The binder covered a largely helical surface of a toxin from Paraburkholderia unamae, where a helix near the N-terminus and a long C-terminal helix were joined by strand and loop residues. The binder was a 126-residue nanobody (VHH), and the target sequence may represent only one domain of the toxin. All structures and binding outcomes described here were computational predictions, and none was measured experimentally.

Target sequence: MDASFVELSLFRVRRPDYLDDEEYRALQNELLVNPAKGDVIKHSGGLRKLRCKDSRRQKGKRGGLRVIYYYYWVGGTQFWMFYIYAKDEMDDLTSHEAKALGVMLDAEIERRIAK

Starting nanobody sequence: QVQLQESGGGLVAAGGSLRLSCAASGNTSGINIMGWYRQAPGKERELVASIFGRVLKYYADSVKGRFTISRDNAKNTVYLAMASLKPEDTAVYYCAAVRNATSLDAQLYPEAYQYWGQGTQVTVSS

The two are predicted to dock like this:
Amino acid sequence: MDASFVELSLFRVRRPDYLDDEEYRALQNELLVNPAKGDVIKHSGGLRKLRCKDSRRQKGKRGGLRVIYYYYWVGGTQFWMFYIYAKDEMDDLTSHEAKALGVMLDAEIERRIAK
Amino acid sequence: QVQLQESGGGLVAAGGSLRLSCAASGNTSGINIMGWYRQAPGKERELVASIFGRVLKYYADSVKGRFTISRDNAKNTVYLAMASLKPEDTAVYYCAAVRNATSLDAQLYPEAYQYWGQGTQVTVSS
């Protein structure tokens, strides 16, 4: 297929604690159908937050998991997977925190797109 | 120009708990990642836990579910709450920090950590 999932190291090491391989594949398929499903995180420069079911903890989407990712379209479809957490583990990001993540996103864009 | 000072180490029986603290002082502007490493005698220093800001956390597999990293609102102090301690947790624990990290992957690599504390001994007796 013409899409790829680039896992940042923090996402890669955390993901097995939240989603097994089959659940992760289902998440990937969901994003392939609708890449913009996650809400844009204000002030982050384009990071998105996707809500998904926490089957291990049997919570609905509002009390379930959150995935932070970036959707890049030029030269083929890429999903850059940044972070995964349960809603009850973390408060919403402040504007300052979202901007700090945006600086990291800008650096990743420069590294990966600038050749 | 950044000083890191650990406290809270000591001797504790297996199954017990300790809470480590690390205070950062000096020019702390731009410190966006803090972490805890440990080194047992004859072993390599290993990452135990790290945190970006006060929210994005990492834990080594050996401590997941037992240890909790946190950072206060002032962002000058990081904590490691250690529960269900095992003899294998015996080590010198080091606080470390990164200024102006541009990648969350820096949270995982010892080479990215620019500032290190002197360490605090944790000894877990069987």
């Amino acid at each position: 297929m013409d899409a790829s999932f680039v896992e940042l190291s923090l996402f890669r090491v955390r993901r097995p604690d939240y989603l097994d391989d089959e659940e992760y594949r289902a998440l990937q398929n969901e994003l392939l159908v609708n890449p913009a499903k996650g809400d844009v995180i204000k002030h982050s420069g384009g990071l998105r937050k996707l809500r998904c079911k926490d089957s291990r903890r049997q919570k609905g989407k509002r009390g379930g998991l959150r995935v932070i990712y970036y959707y890049y379209w030029v030269g083929g479809t890429q999903f850059w997977m940044f972070y995964i957490y349960a809603k009850d583990e973390m408060d919403d990001l402040t504007s300052h925190e979202a901007k700090a993540l945006g600086v990291m996103l800008d650096a990743e864009i420069e590294r990966r797109i600038a050749k | 120009q950044v000083q890191l000072q650990e406290s809270g180490g000591g001797l504790v029986a297996a199954g017990g708990s300790l809470r480590l603290s690390c205070a950062a002082s000096g020019n702390t502007s731009g410190i966006n990642i803090m972490g805890w490493y440990r080194q047992a005698p004859g072993k390599e220093r290993e990452l135990v836990a790290s945190i970006f800001g006060r929210v994005l956390k990492y834990y080594a597999d050996s401590v997941k579910g037992r240890f909790t990293i946190s950072r206060d609102n002032a962002k000058n102090t990081v904590y490691l709450a250690m529960a269900s301690l095992k003899p294998e947790d015996t080590a010198v624990y080091y606080c470390a920090a990164v200024r102006n990290a541009t990648s969350l992957d820096a949270q995982l690599y010892p080479e990215a950590y620019q500032y290190w504390g002197q360490g605090t001994q944790v000894t877990v007796s069987s």

Residues are numbered sequentially along each chain, without an antibody numbering scheme. At the start, the binder's CDR2 (Phe52 to Tyr58) lay across the target's Leu10, Val13, Arg14, Tyr83, Met90 and C-terminal helix. CDR3 reached the target's Ser9, Leu10, Met104 and Arg111, and framework Lys64 formed a salt bridge with its Asp17. Each step altered the nanobody and was compared with the current lead, initially the starting design.

Step 1 changed Tyr58 to Leu in CDR2 and Asp105 to Asn in CDR3, and was predicted to be severely damaging. Tyr58 had rested against the target's Leu10 and Val13, while Asp105 had hydrogen-bonded to the side chain and backbone of its Ser9. The variant could not be placed reliably on the target. Losing either the aromatic ring or the charged hydrogen-bond acceptor could have been responsible.

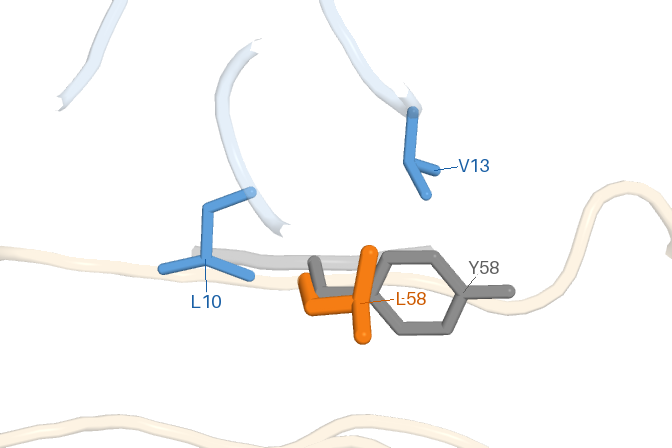
Tyr58 to Leu beside the target's Leu10 and Val13, with the old side chain gray, the new one orange and target residues blue, as in all close-ups. These views use one predicted model apiece and draw its polar contacts as dashes; a bond that most other predictions lack is treated as absent in the text.

In step 2, Gly53 to Phe in CDR2 was predicted to be tolerated, with little difference either way. The glycine had made no consistent contact, whereas the new ring lay against the target's Ala100. There appeared to be room for bulk here but little to gain from it, and the change was not kept.

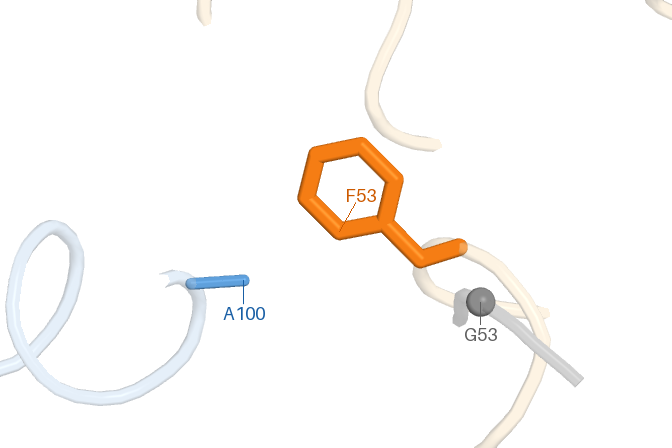
Gly53 to Phe, shown with the target's Ala100.

Tyr58 to Thr, alone in step 3, was predicted to be highly damaging, and no dependable binding geometry emerged. This isolated the importance of Tyr58: a short, branched side chain probably could not cover the target's Leu10 and Val13 as the ring had.

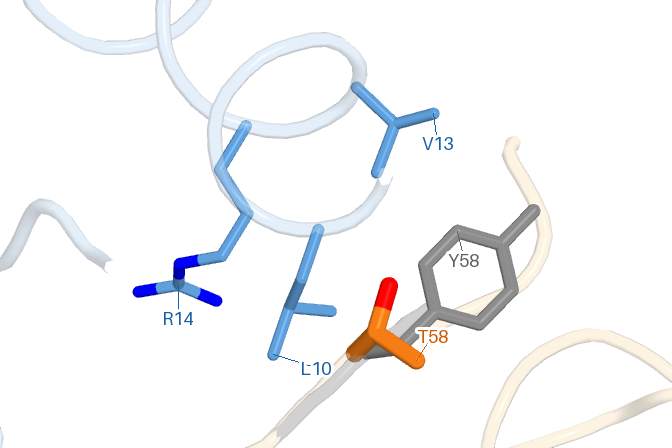
Tyr58 to Thr, with the target's Leu10, Val13 and Arg14.

Step 4 combined Phe52 to Thr in CDR2 with Leu108 to Tyr in CDR3, and the prediction was strongly damaging. Phe52 had spanned the target's Ala100, Leu101 and Met104, but threonine reached only Met104. Tyr108 touched the target's Ser9, as leucine had, and the binder's Val55 gained a backbone hydrogen bond to the target's Tyr83. Reduced nonpolar coverage of the helix was a plausible cause, although the changes were not separated.

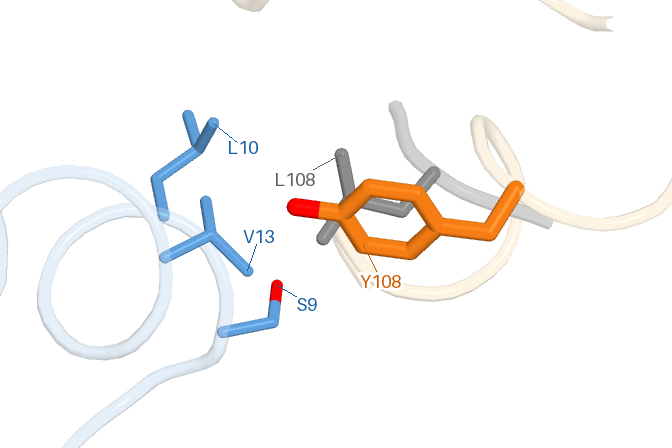
Leu108 to Tyr near the target's Ser9, Leu10 and Val13.

Step 5, Asn32 to Asp in CDR1 with Tyr58 to Glu, was predicted to be damaging. Asn32 had only grazed the target's Met104, whereas Asp32 hydrogen-bonded to its His96 and touched its Ala100. Glu58 lost the target's Val13 but kept Leu10, adding a salt bridge to Arg14 and a hydrogen bond to Tyr83. Despite further gains nearby, the binder's Lys57 lost its backbone hydrogen bonds to those same Arg14 and Tyr83 residues, and its Leu56 lost the target's Leu101. The new polar contacts seemed to come at the expense of the original CDR2 fit.

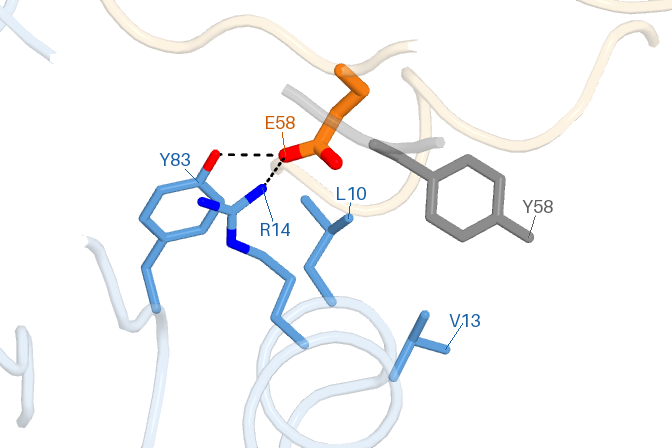
Tyr58 to Glu among the target's Leu10, Val13, Arg14 and Tyr83.

For step 6, Ala101 to Trp in CDR3, the predicted effect was damaging. Both side chains made only marginal contact with the target's Met104, so the large ring added no useful interface. The contacts did not explain the decline.

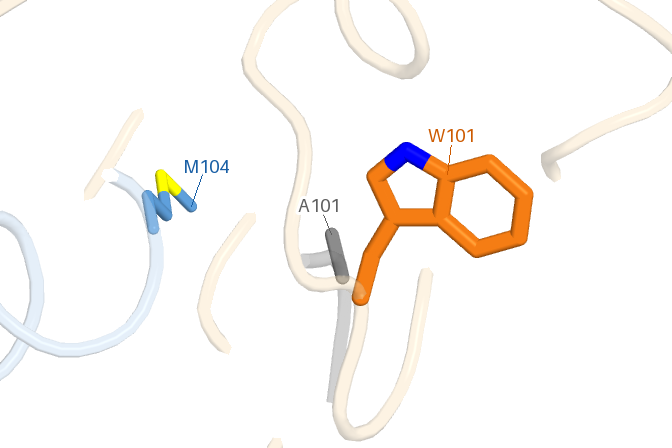
Ala101 to Trp, with the target's Met104.

Thr102 to Asn in CDR3, in step 7, was predicted to be tolerated, leaving the design about level. The backbone hydrogen bond to the target's Arg111 persisted, and asparagine added another hydrogen bond to that residue. Such a bond may have been worth little where water could compete for it. Thr102 was retained.

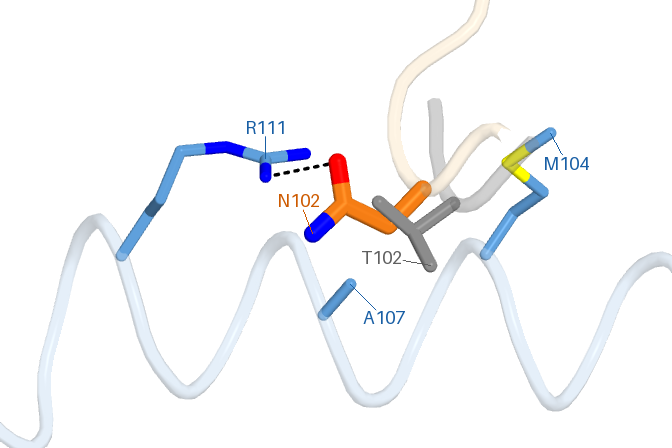
Thr102 to Asn, shown with the target's Met104, Ala107 and Arg111.

Step 8 changed Gln107 to Met in CDR3 and was predicted to be advantageous. Glutamine had scarcely reached the target's Leu10, whereas methionine settled against it. A flexible nonpolar side chain of similar length probably suited the leucine better than an amide did. This variant became the current lead, and Met107 was carried forward.

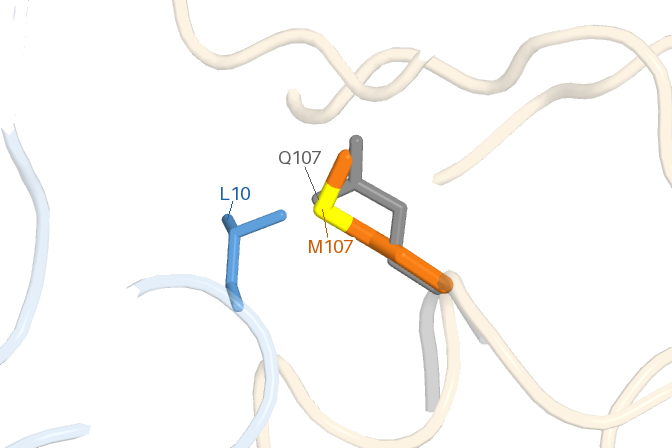
Gln107 to Met beside the target's Leu10.

In step 9, Tyr58 to Asp together with Leu108 to Phe was predicted to be very damaging. Asp58 kept the target's Leu10 but lost Val13, while Phe108 touched the target's Ser9, Leu10 and Val13, as Leu108 did in the current lead. The binder's Asp105 also lost its hydrogen bond to the target's Ser9 backbone, and Lys64 and Thr102 of the binder each lost packing. Step 3 made the removal of Tyr58 the likelier cause, without excluding a cost from Phe108.

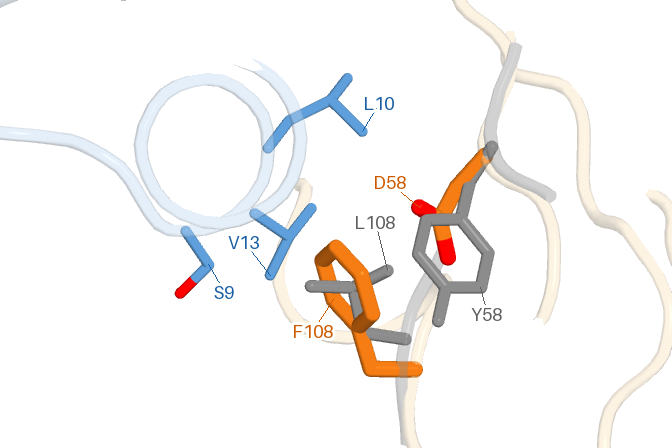
Leu108 to Phe and Tyr58 to Asp, with the target's Ser9, Leu10 and Val13.

Step 10 paired Leu56 to His in CDR2 with Asp105 to Gln, a combination predicted to be severely damaging. Leu56 had nestled among the target's Tyr83, Met90 and Leu101, and Asp105 had hydrogen-bonded to its Ser9. The variant's placement was too uncertain to assign new contacts. A polar ring may have suited that hydrophobic site poorly, and a longer, neutral amide may have failed to replace the aspartate.

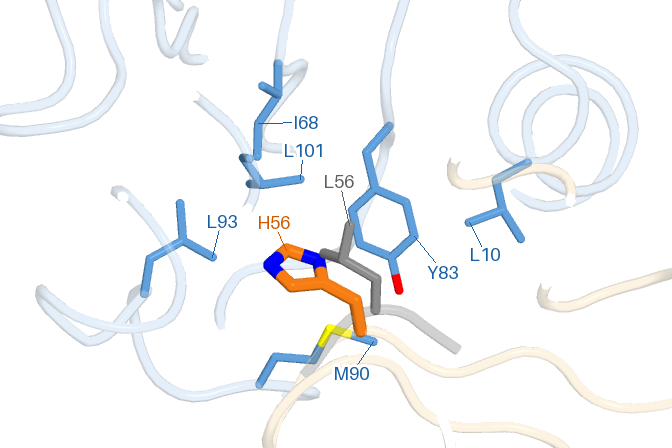
Leu56 to His amid the target's Leu10, Ile68, Tyr83, Met90, Leu93 and Leu101.

Val55 to Ser and Leu56 to Pro, both in CDR2, made up step 11 and were predicted to be strongly damaging. Valine had touched the target's Met90, Leu93 and Glu97, but serine kept only Met90. Proline held on to the target's Tyr83 while losing Met90 and Leu101. Extra contacts from the binder's Asp105 to the target's Ser9 and Leu10 did not compensate. The smaller residues probably left the hydrophobic site underfilled, and proline may also have constrained the loop.

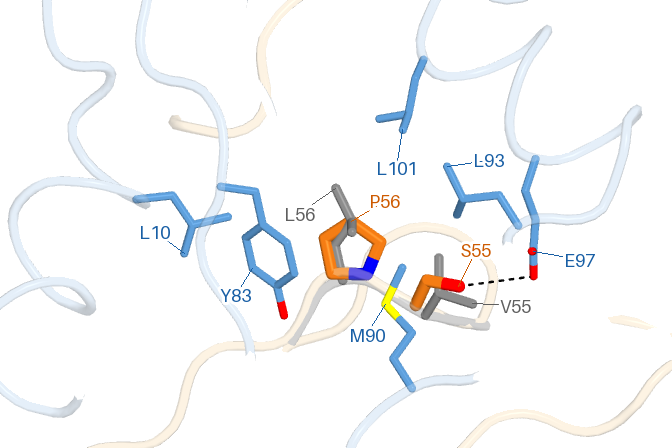
Val55 to Ser and Leu56 to Pro, with the target's Leu10, Tyr83, Met90, Leu93, Glu97 and Leu101.

Step 12 introduced Asp105 to Gly and Leu108 to Tyr, with a heavily damaging predicted result. No reliable complex was obtained. Glycine had no side chain to hydrogen-bond with the target's Ser9, and tyrosine may have crowded the patch of target Ser9, Leu10 and Val13 that leucine had covered. Their separate effects remained unknown.

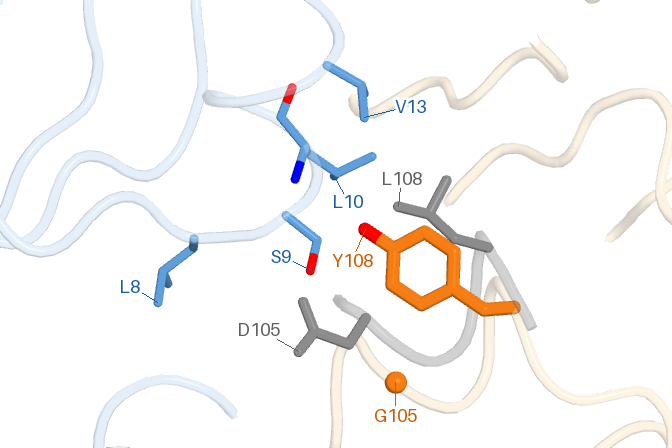
Leu108 to Tyr and Asp105 to Gly near the target's Leu8, Ser9, Leu10 and Val13.

In step 13, Ser29 to Phe in CDR1 with Leu56 to Pro was predicted to be highly damaging, and the binding orientation was unresolved. Ser29 had made no consistent contact, whereas Leu56 had sat against the target's Tyr83, Met90 and Leu101. Together with step 11, this pointed toward the proline, although Phe29 might have affected the nanobody itself.

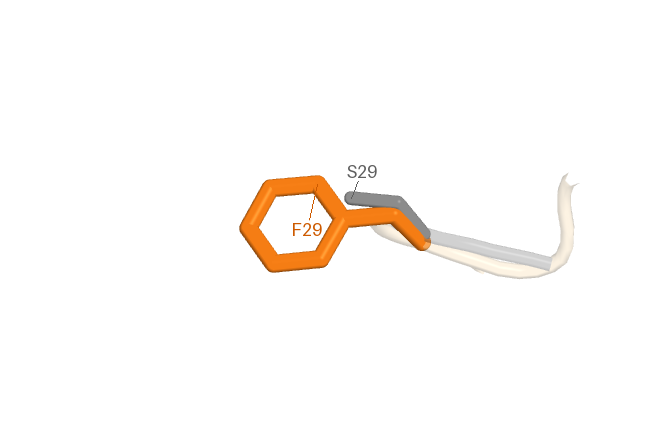
Ser29 to Phe, with the variant superimposed on the earlier design's pose and no target residue near enough to draw.

Step 14 changed Phe52 to Val and, in CDR3, Leu104 to Val, and was predicted to be damaging. Like threonine in step 4, Val52 retained the target's Met104 but lost Ala100 and Leu101. Val104 kept the target's Met104 and added its Leu8 and Leu10, a residue that the binder's Leu56 also gained and its Leu108 lost. These shifts apparently did not make up for the missing ring, though neither change was tested alone.

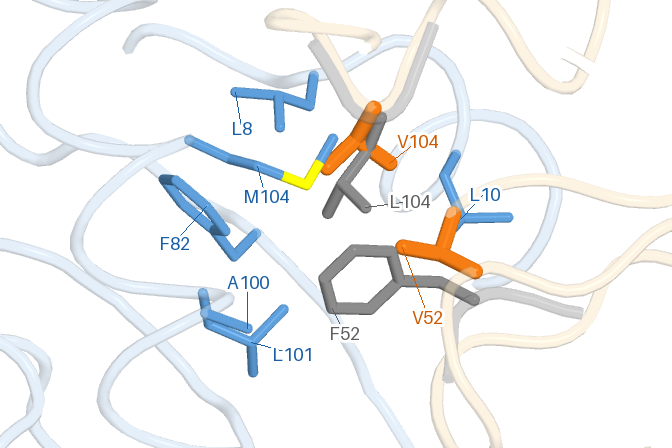
Leu104 to Val and Phe52 to Val, with the target's Leu8, Leu10, Phe82, Ala100, Leu101 and Met104.

For step 15, Leu56 to Tyr with Ser103 to Leu in CDR3, the prediction was severely damaging, and the variant lacked a trustworthy position on the target. Leucine could not reproduce the side-chain hydrogen bonding available to Ser103, which had been bonded to the target's Glu108. The rigid tyrosine ring may also have fitted poorly among the target's Tyr83, Met90 and Leu101.

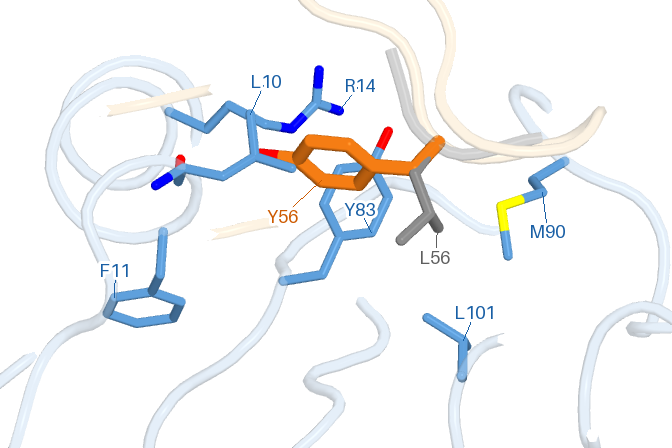
Leu56 to Tyr, superimposed on the earlier design's pose, with the target's Leu10, Phe11, Arg14, Tyr83, Met90 and Leu101.

Step 16 combined Val55 to Ser with Leu56 to Met and was predicted to be advantageous. Ser55 kept the target's Met90, gave up Leu93 and replaced packing against Glu97 with a hydrogen bond. Met56 preserved the contacts with the target's Tyr83, Met90 and Leu101 and took over Leu93. The binder's Phe52 and Arg54 gained contacts with the target's Glu97, and its Leu104 reached the target's Leu101, while its Lys64 lost packing against the target's Asp17. This variant differed from that of step 11 only at position 56, so methionine was clearly preferred to proline, probably because it filled the site. The shares of Ser55 and Met56 in the gain over the current lead were not separated, and both were kept.

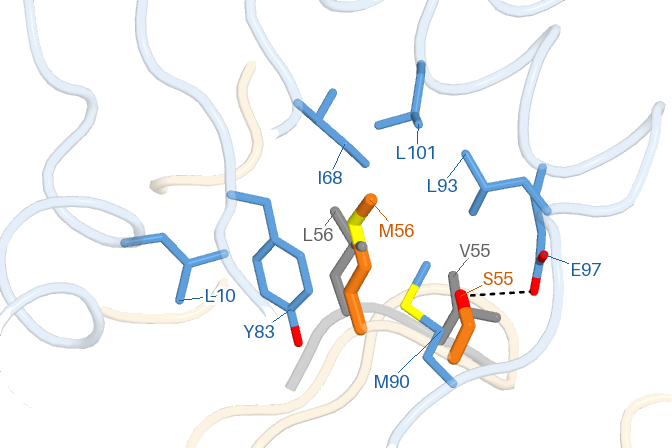
Leu56 to Met and Val55 to Ser, with the target's Leu10, Ile68, Tyr83, Met90, Leu93, Glu97 and Leu101.

The best design overall carried Val55 to Ser, Leu56 to Met and Gln107 to Met. It was predicted to bind far better than the starting nanobody, with a confidently modelled interface, although Met107 was not among its principal contacts.

Final nanobody sequence: QVQLQESGGGLVAAGGSLRLSCAASGNTSGINIMGWYRQAPGKERELVASIFGRSMKYYADSVKGRFTISRDNAKNTVYLAMASLKPEDTAVYYCAAVRNATSLDAMLYPEAYQYWGQGTQVTVSS

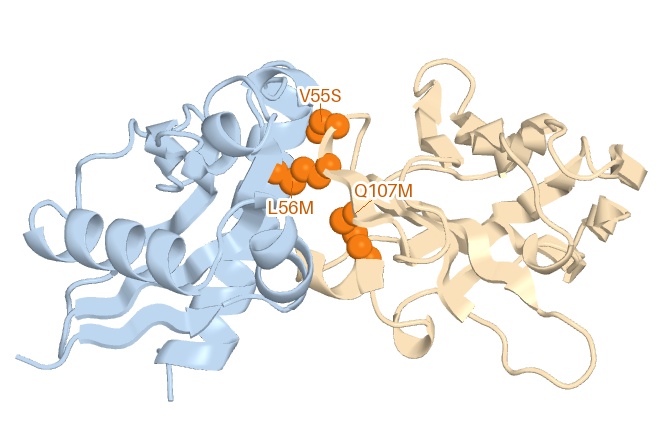
The whole final complex, with the target pale blue, the binder pale orange and the side chains that differ from the start as orange spheres.

The predictions favored a binder that covered the target's hydrophobic surface with well-fitted side chains, chiefly from CDR2. This meant aromatic Tyr58 over the target's Leu10 and Val13, aromatic Phe52 over its Ala100, Leu101 and Met104, and a flexible nonpolar residue at binder position 56 among its Tyr83, Met90, Leu93 and Leu101. In CDR3, methionine was preferred to glutamine at position 107, and Leu104 and Leu108 extended the nonpolar coverage. Around this core, the favored design hydrogen-bonded Ser55 to the target's Glu97, the Lys57 backbone to its Arg14 and Tyr83, Thr102 to its Arg111, Ser103 to its Glu108 and Asp105 to its Ser9.

The predictions argued most directly against replacing the binder's Tyr58 with a smaller residue and against tryptophan at position 101. On the evidence of paired changes only, they also disfavored shrinking Phe52, placing proline, histidine or tyrosine at 56, replacing Asp105, and putting an aromatic ring at 108. Extra contacts alone, as at binder positions 53 and 102, brought no predicted gain.